An arginine near the start of a helix is the residue to watch on this target. The protein is an acylphosphatase from Bacteroidota, one of a family of small enzymes that hydrolyse acyl phosphates. Beside the arginine, in a loop, stands a tryptophan, so a binder meets a positive charge and a broad aromatic surface side by side. Nothing here is measured: structures and outcomes alike are computed, from modelled complexes and the scoring of their interfaces.

The target chain reads: MRKSFNIIVAGKVQGVWFRSSTLRKASDLTIVGWVRNCENGNVEIHAEGEEMDLELFVEWCKVGPELARVDDITVSEAKEVRCDDFLIANKSIG

The binder, a small helical protein of 94 residues, starts as: SRLRRRIVVLPEGASADDNAEKIFAAFRSAEEERAFLREVYELYERGDEAGIRRVLRRRLAEIARRRNVRFVYSERVERALVPEIAAGAARLFQ

Backbone model:
């Protein structure tokens, strides 16, 4: 079953190569969507894929890359936009 | 699939962090990225900035060849990337 999530990651998550790490993890799990840095210091992710793959992806987001310190994660269901790949974005793409 | 070489621009207007993320997004794996950063760290410990620049150029050429891409960036961008990448390597291995 395909699902779409919006994921907000809070902590020391910018300036730690979170976005490129997210792109690689998404590629590994056949997840499409985007990741961006928010002005408030958070990272925002839109992720579309098979539910089980998305669950693994969310678990990864709770940890992030080695330099990151993830303090909190908020996951909500999102409207499917049918992205073609996974990319680093400046703003929400929808 | 693509039939032509992809161009990856590292613009002067972007932060060194944003440009570093574009480079790291082009690595195949976290293992490849970590190996590159370990090499950078060893040069960083010796104070060998020119060595770090050479390793970066070599790695970009290898990726460009493997991924059929071309990186486009100025010397100013390269100068900003070196300390950004070196600082990250130091945080990982120090």
């Amino acid at each position: 079953m395909r699902k779409s999530f919006n994921i907000i990651v809070a902590g020391k998550v910018q300036g730690v190569w979170f976005r490129s790490s997210t792109l690689r993890k998404a590629s590994d799990l056949t997840i499409v969507g985007w990741v961006r840095n928010c002005e408030n210091g958070n990272v925002e992710i839109h992720a579309e894929g098979e539910e089980m793959d998305l669950e693994l992806f969310v678990e990864w987001c709770k940890v992030g890359p080695e330099l990151a310190r993830v303090d909190d994660i908020t996951v909500s269901e999102a409207k499917e936009v049918r992205c073609d790949d996974f990319l680093i974005a400046n703003k929400s793409i929808g | 699939s693509r039939l032509r070489r992809r161009i990856v621009v590292l613009p002067e207007g972007a932060s060194a962090d944003d440009n570093a993320e574009k480079i790291f997004a082009a690595f195949r794996s976290a293992e490849e990225e970590r190996a590159f950063l370990r090499e950078v760290y060893e040069l960083y410990e010796r104070g060998d900035e020119a060595g770090i620049r050479r390793v970066l150029r070599r790695r970009l050429a290898e990726i460009a060849r493997r991924r059929n891409v071309r990186f486009v960036y100025s010397e100013r961008v390269e100068r900003a990337l070196v300390p950004e990448i070196a600082a990250g390597a130091a945080r990982l291995f120090q």

The arginine is the target's Arg19 and the tryptophan its Trp17. In the starting model, three acids on the binder's helix 1, Asp17, Asp18 and Glu21, form salt bridges with Arg19. Phe24 on the same helix and Leu37 on helix 2 pack against Trp17. Also on helix 2, Glu33 pairs with the target's Arg24 and Arg34 with its Glu66, while Leu92 on helix 4 covers Glu66 and Leu67. Each variant below is compared with the working design, the best one so far.

Swap in p.Glu21Met and the binder is predicted to end up much weaker. Glu21 is the busiest residue in the interface: it packs on Trp17 and Arg19, forms a salt bridge with Arg19, and its side chain hydrogen-bonds to Ser20 and to the backbone of Arg19 and Ser20. With methionine, the model no longer settles on a trustworthy placement of the binder. The likely reason is that methionine has no charge to offer Arg19. The working design is unchanged.

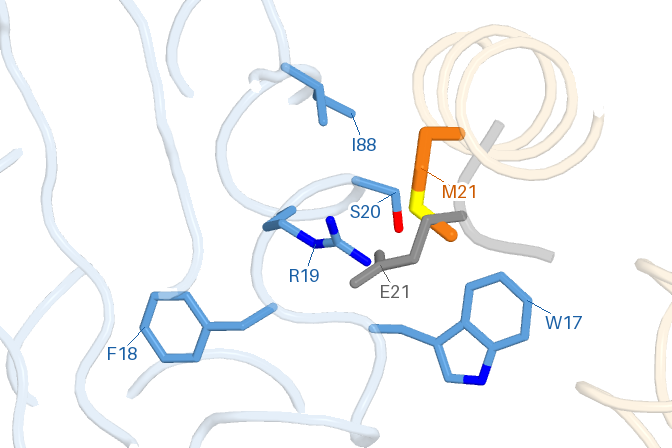
p.Glu21Met in close-up, old side chain gray and new one orange, with the target's Trp17, Phe18, Arg19, Ser20 and Ile88 in blue. Throughout, dashed lines are the polar contacts of just the one model drawn; the discussion ignores those that don't recur across predictions.

Consider p.Glu33Arg/p.Leu92Tyr, which is predicted to worsen binding severely. Glu33 starts out paired with the target's Arg24, and Leu92 lies against Glu66 and Leu67. Neither new side chain can be placed with confidence. Arginine at 33 would face Arg24 with a like charge, a plausible source of trouble, but the two changes come together and the share of each is unknown. The working design stays.

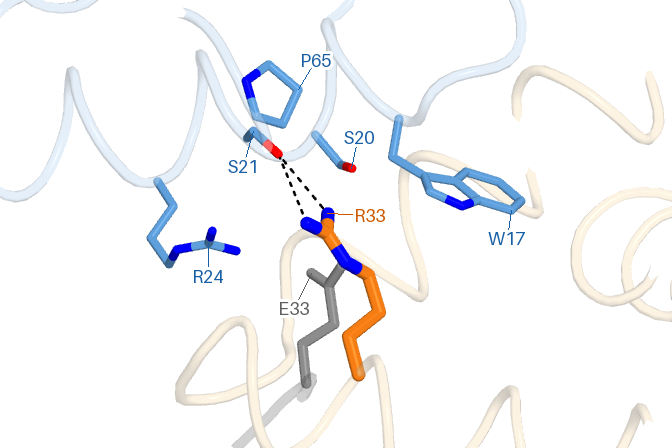
p.Glu33Arg in close-up, with the target's Trp17, Ser20, Ser21, Arg24 and Pro65.

In silico, p.Asp17Phe/p.Ile85Trp should lower affinity for the target by a wide margin. Asp17 holds a salt bridge with Arg19; Ile85, on helix 4, only brushes Trp17. The variant yields no dependable complex, so its new contacts can't be read. Phenylalanine removes a negative charge from beside Arg19, which may well hurt, though the larger tryptophan at 85 could share the blame. The variant is dropped.

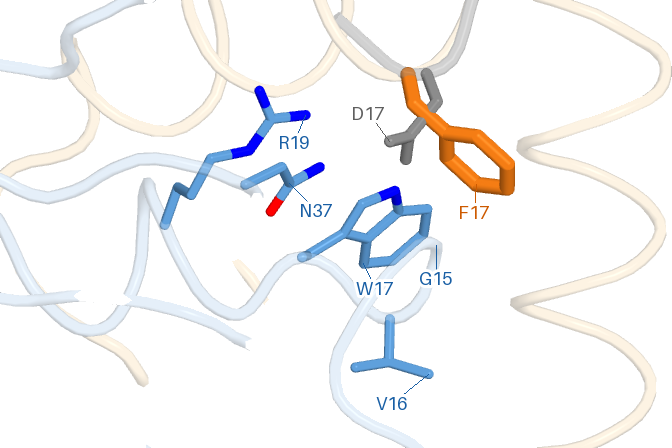
p.Asp17Phe laid onto the earlier design's pose, near the target's Gly15, Val16, Trp17, Arg19 and Asn37.

What happens to predicted binding with p.Asp18Asn/p.Ser29Ala/p.Ile85Ala is that it goes down, steeply. Asp18 is another of the salt-bridge partners of Arg19, whereas Ser29, in the loop after helix 1, and Ile85 have only glancing contact with Arg24 and Trp17. Again the modelled placement is unreliable. Asparagine is close to aspartate in size but neutral, so lost charge is a reasonable suspect. Three changes at once prevent a firmer verdict, and the working design holds.

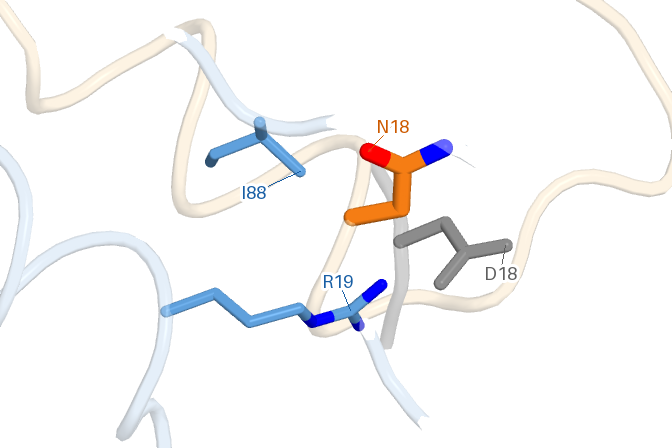
p.Asp18Asn laid onto the earlier design's pose, near the target's Arg19 and Ile88.

Under p.Asp18Glu/p.Phe24Ile, affinity for the target is predicted to go down, and by a lot. Here position 18 keeps its negative charge on a longer side chain. Phe24 packs its ring on Trp17, and its backbone hydrogen-bonds to Arg24; isoleucine brings no ring. The binder has no settled position in the model, and losing an aromatic partner for Trp17 may be part of the reason. The pair is not separated, and the working design remains.

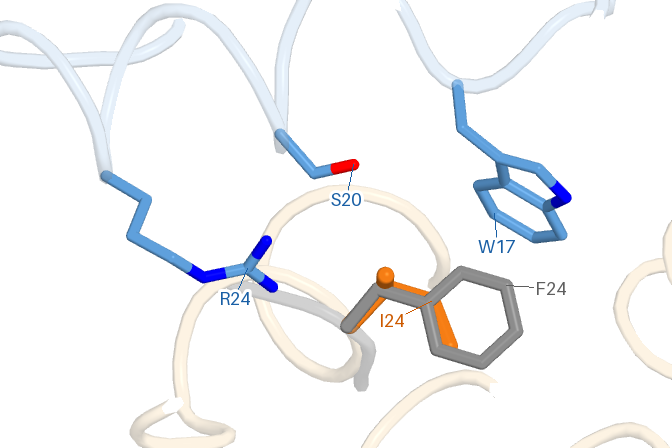
p.Phe24Ile in close-up, with the target's Trp17, Ser20 and Arg24.

Swap in p.Asp17Trp/p.Arg91Trp and the binder is predicted to end up far weaker. Asp17 gives up its salt bridge with Arg19 for a large, neutral ring. Arg91, near the end of helix 4, sits only loosely by the target's Gly15 and Leu67 before the change. No firm pose emerges afterwards. The missing acid beside Arg19 fits the result, as it does for phenylalanine at 17, but position 91 changes too. Nothing is carried forward.

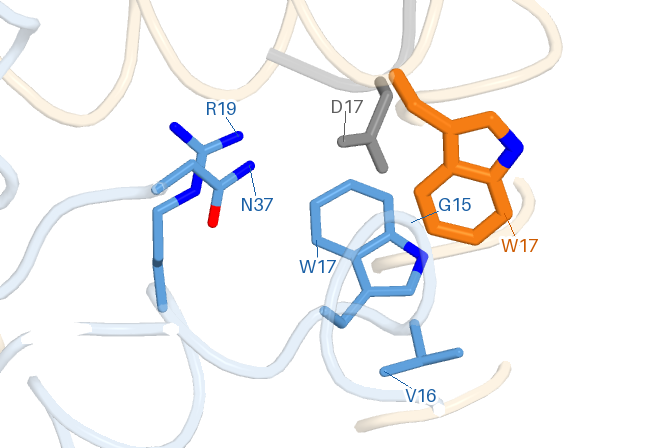
p.Asp17Trp in close-up, with the target's Gly15, Val16, Trp17, Arg19 and Asn37.

Consider p.Glu84Gln, which is predicted to leave binding about where it was. Glu84 lies on helix 4 at the margin of Trp17, touching it only lightly, and glutamine does the same. The two side chains are nearly the same size and differ in charge, so the charge at this spot seems to matter little. With no gain to keep, the working design still has Glu84.

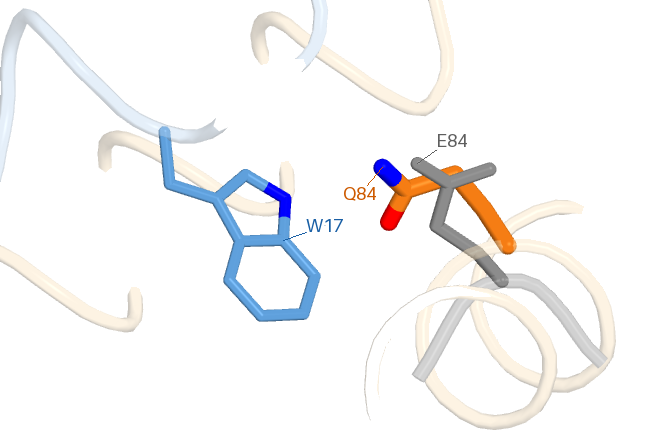
p.Glu84Gln in close-up, with the target's Trp17.

In silico, p.Arg34Ala/p.Glu84Ala/p.Arg91Glu should lower affinity for the target drastically. Arg34 has a salt bridge with the target's Glu66, which alanine cannot make. Glu84 and Arg91 are both peripheral, the first by Trp17, the second by Gly15 and Leu67. The modelled complex is too uncertain to show what replaces these contacts. Losing the Arg34 charge is a sensible suspicion, not an isolated cause. The working design is kept.

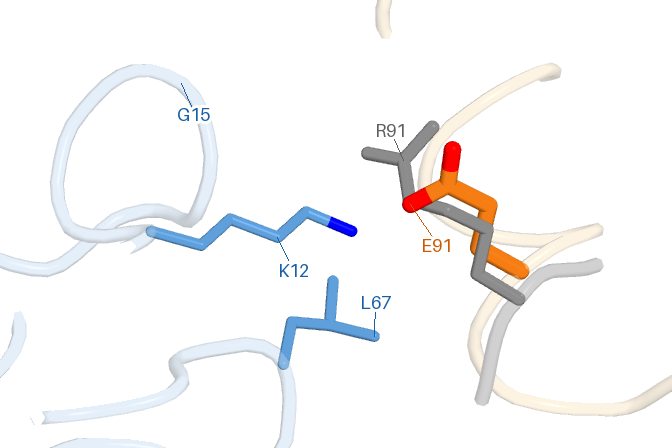
p.Arg91Glu in close-up, with the target's Lys12, Gly15 and Leu67.

What happens to predicted binding with p.Glu12Asp/p.Asp17Ser/p.Arg66Tyr is that it goes down sharply. Glu12, in a loop, and Arg66, on helix 3, have no steady contact with the target, while Asp17 pairs with Arg19. Serine is small and polar but uncharged, so it cannot restore that salt bridge. This may explain why the placement becomes unreliable, though the other two changes are not ruled out. The variant goes no further.

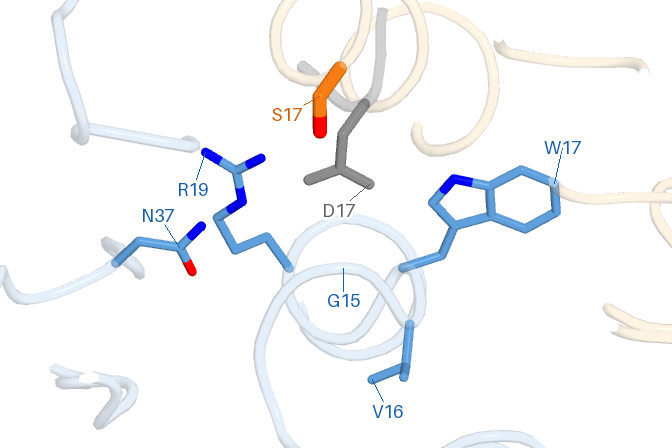
p.Asp17Ser in close-up, with the target's Gly15, Val16, Trp17, Arg19 and Asn37.

Under p.Asp17Asn/p.Arg34Lys, affinity for the target is predicted to go down, plainly though less drastically than with serine at 17. This time the pose can be read. Asn17 trades the salt bridge with Arg19 for a hydrogen bond, and Lys34 keeps the salt bridge with Glu66. Nearby, Glu21 loses its hydrogen bond to the backbone of Arg19. The weaker hold on Arg19 is the likely reason, since position 34 keeps its pairing. The working design stands.

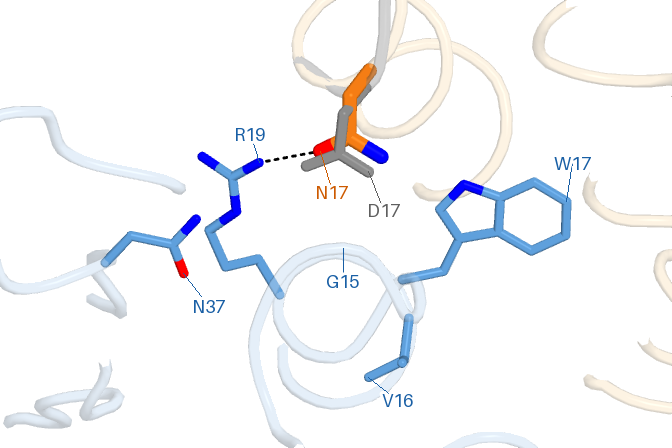
p.Asp17Asn in close-up, with the target's Gly15, Val16, Trp17, Arg19 and Asn37.

Swap in p.Glu21Asp/p.Arg91Ala and the binder is predicted to do about as well as the working design. Asp21 still packs on Trp17 and Arg19, now reaches Ser20 as well, and keeps the salt bridge; it loses the hydrogen bond to the backbone of Arg19 but retains those to Ser20. Ala91 only grazes Leu67. Ala20 gains packing on Trp17, and Ala25 on Leu23. Keeping an acid at 21 probably preserves most of what matters there. Without an improvement, neither change is adopted.

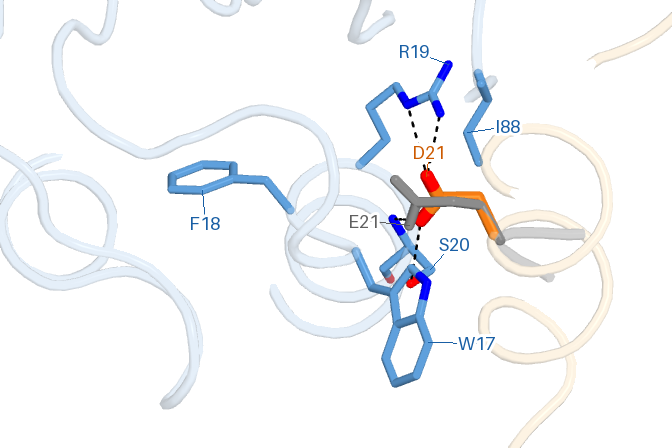
p.Glu21Asp in close-up, with the target's Trp17, Phe18, Arg19, Ser20 and Ile88.

Consider p.Glu21Lys/p.Ser29Asn, which is predicted to worsen binding heavily. Glu21 is the acid at the heart of the Arg19 contacts, and Ser29 merely skirts Arg24. Lysine reverses the charge at 21, so it would probably repel Arg19 where glutamate attracts it. No credible pose survives to show the new contacts, and asparagine at 29 may contribute. The working design keeps Glu21.

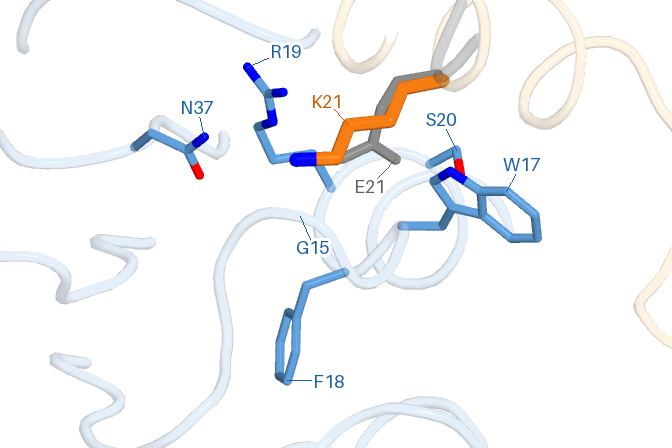
p.Glu21Lys laid onto the earlier design's pose, near the target's Gly15, Trp17, Phe18, Arg19, Ser20 and Asn37.

In silico, p.Glu21Val should lower affinity for the target greatly. This change stands alone, so the effect belongs to position 21. Glutamate's salt bridge and hydrogen bonds are beyond a small hydrophobic side chain, and the model cannot place the binder reliably. Like methionine, valine could at best offer packing, which evidently does not make up for the missing acid. The working design is untouched.

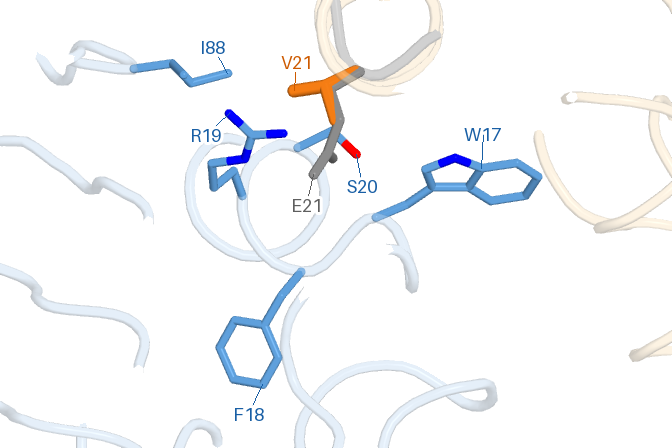
p.Glu21Val in close-up, with the target's Trp17, Phe18, Arg19, Ser20 and Ile88.

What happens to predicted binding with p.Lys22Gln is that it goes up. Lys22, on helix 1, has no steady contact with the target; Gln22 makes light contact with Ile88. Ala25 also gains packing on Leu23, but the same contact appears with p.Glu21Asp/p.Arg91Ala, without a gain. A neutral side chain may simply sit more easily than a charged one beside a hydrophobic isoleucine. The working design now carries Gln22.

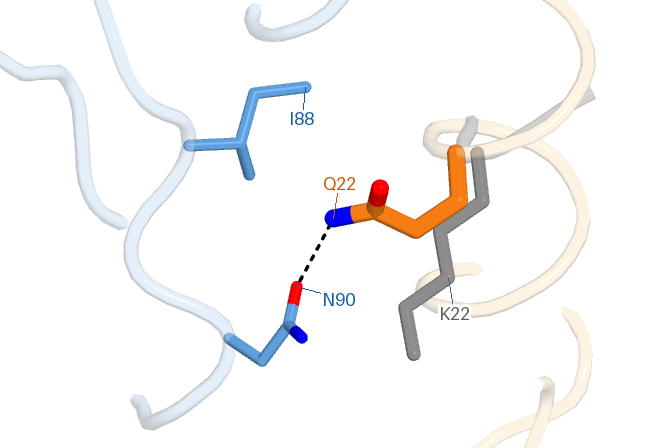
p.Lys22Gln in close-up, with the target's Ile88 and Asn90.

Under p.Gln22Glu/p.Phe27His, affinity for the target is predicted to go down a great deal. Gln22 lightly touches Ile88, and Phe27, in the loop after helix 1, lies at the fringe of Arg24. The complex loses its defined arrangement. Glutamate puts a charge back beside Ile88, which may be unwelcome, but histidine at 27 could matter as much. Gln22 and Phe27 stay in the working design.

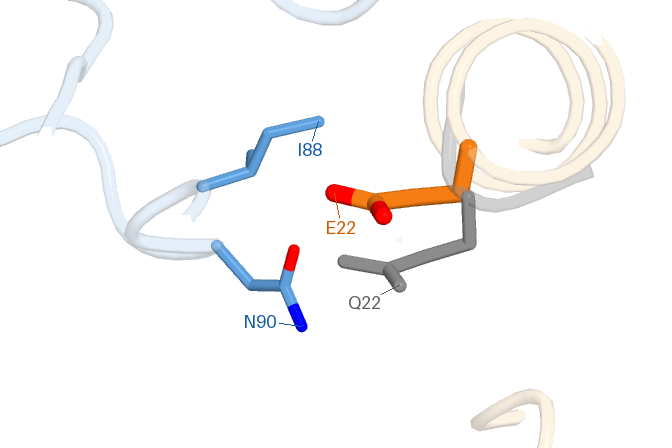
p.Gln22Glu laid onto the earlier design's pose, near the target's Ile88 and Asn90.

Swap in p.Glu45Arg/p.Glu84Asp and the binder is predicted to end up stronger. Residue 45, on helix 2, has no steady contact with the target before or after. Asp84, one carbon shorter than glutamate, touches Trp17 as lightly as its predecessor. The contacts therefore do not explain the gain, nor show which change brings it. Both join the working design.

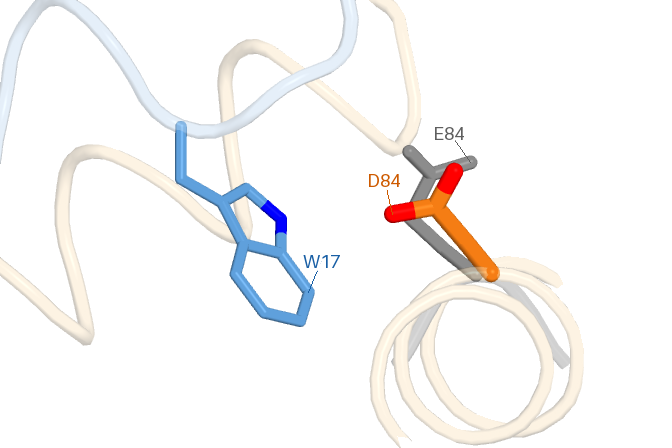
p.Glu84Asp in close-up, with the target's Trp17.

Consider p.Ala26Leu/p.Arg59Gln/p.Glu75Asp, which is predicted to improve binding. The three sit on helices 1, 3 and 4, and none has steady contact with the target in either form. An effect within the binder itself is possible, but the interface gives no evidence for it. All three are carried forward together.

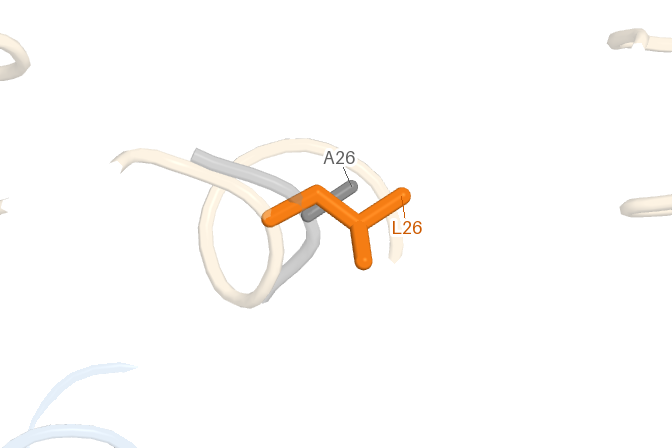
p.Ala26Leu in close-up, with no target residue near enough to be drawn.

That last variant is the best design overall, predicted to bind far better than the starting one. It carries p.Lys22Gln/p.Ala26Leu/p.Glu45Arg/p.Arg59Gln/p.Glu75Asp/p.Glu84Asp: SRLRRRIVVLPEGASADDNAEQIFALFRSAEEERAFLREVYELYRRGDEAGIRRVLRRQLAEIARRRNVRFVYSDRVERALVPDIAAGAARLFQ

The three acids still surround Arg19 in its model. Ala25 now packs on Ser20 and Leu23, and the side chain of Arg91 hydrogen-bonds to the backbone of Gly15, despite the like charge of Lys12 close by.

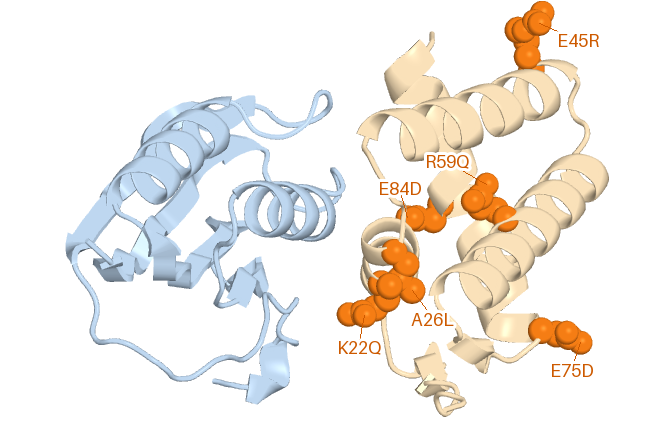
The whole final complex, target pale blue and binder pale orange, with the side chains that differ from the start as orange spheres.

What, then, does this target want from a binder? Above all, the predictions favor negative charge around Arg19. Position 21 is the clearest case: methionine and valine each fail on their own, lysine fails in company, and aspartate, also in company, holds level. Keep an acid there. Position 17 points the same way, since phenylalanine, tryptophan, serine and asparagine all accompany losses, though never alone. At 18, both asparagine and glutamate appear in losing combinations, so aspartate is the safer choice, with the cause unsettled.

Around Trp17, the models favor keeping Phe24 and Leu37 as hydrophobic cover; isoleucine at 24 is doubtful, and 37 is untested. An acid at 33 suits Arg24, and a positive side chain at 34 suits Glu66, while Leu92 covers Glu66 and Leu67; none of these is tested alone. At 22, neutral glutamine is favored over lysine, and glutamate is best avoided, though its test is shared. Position 84 tolerates glutamine. Finally, the gains that arrive with changes away from the target are worth keeping, but as predictions whose cause the contacts leave open.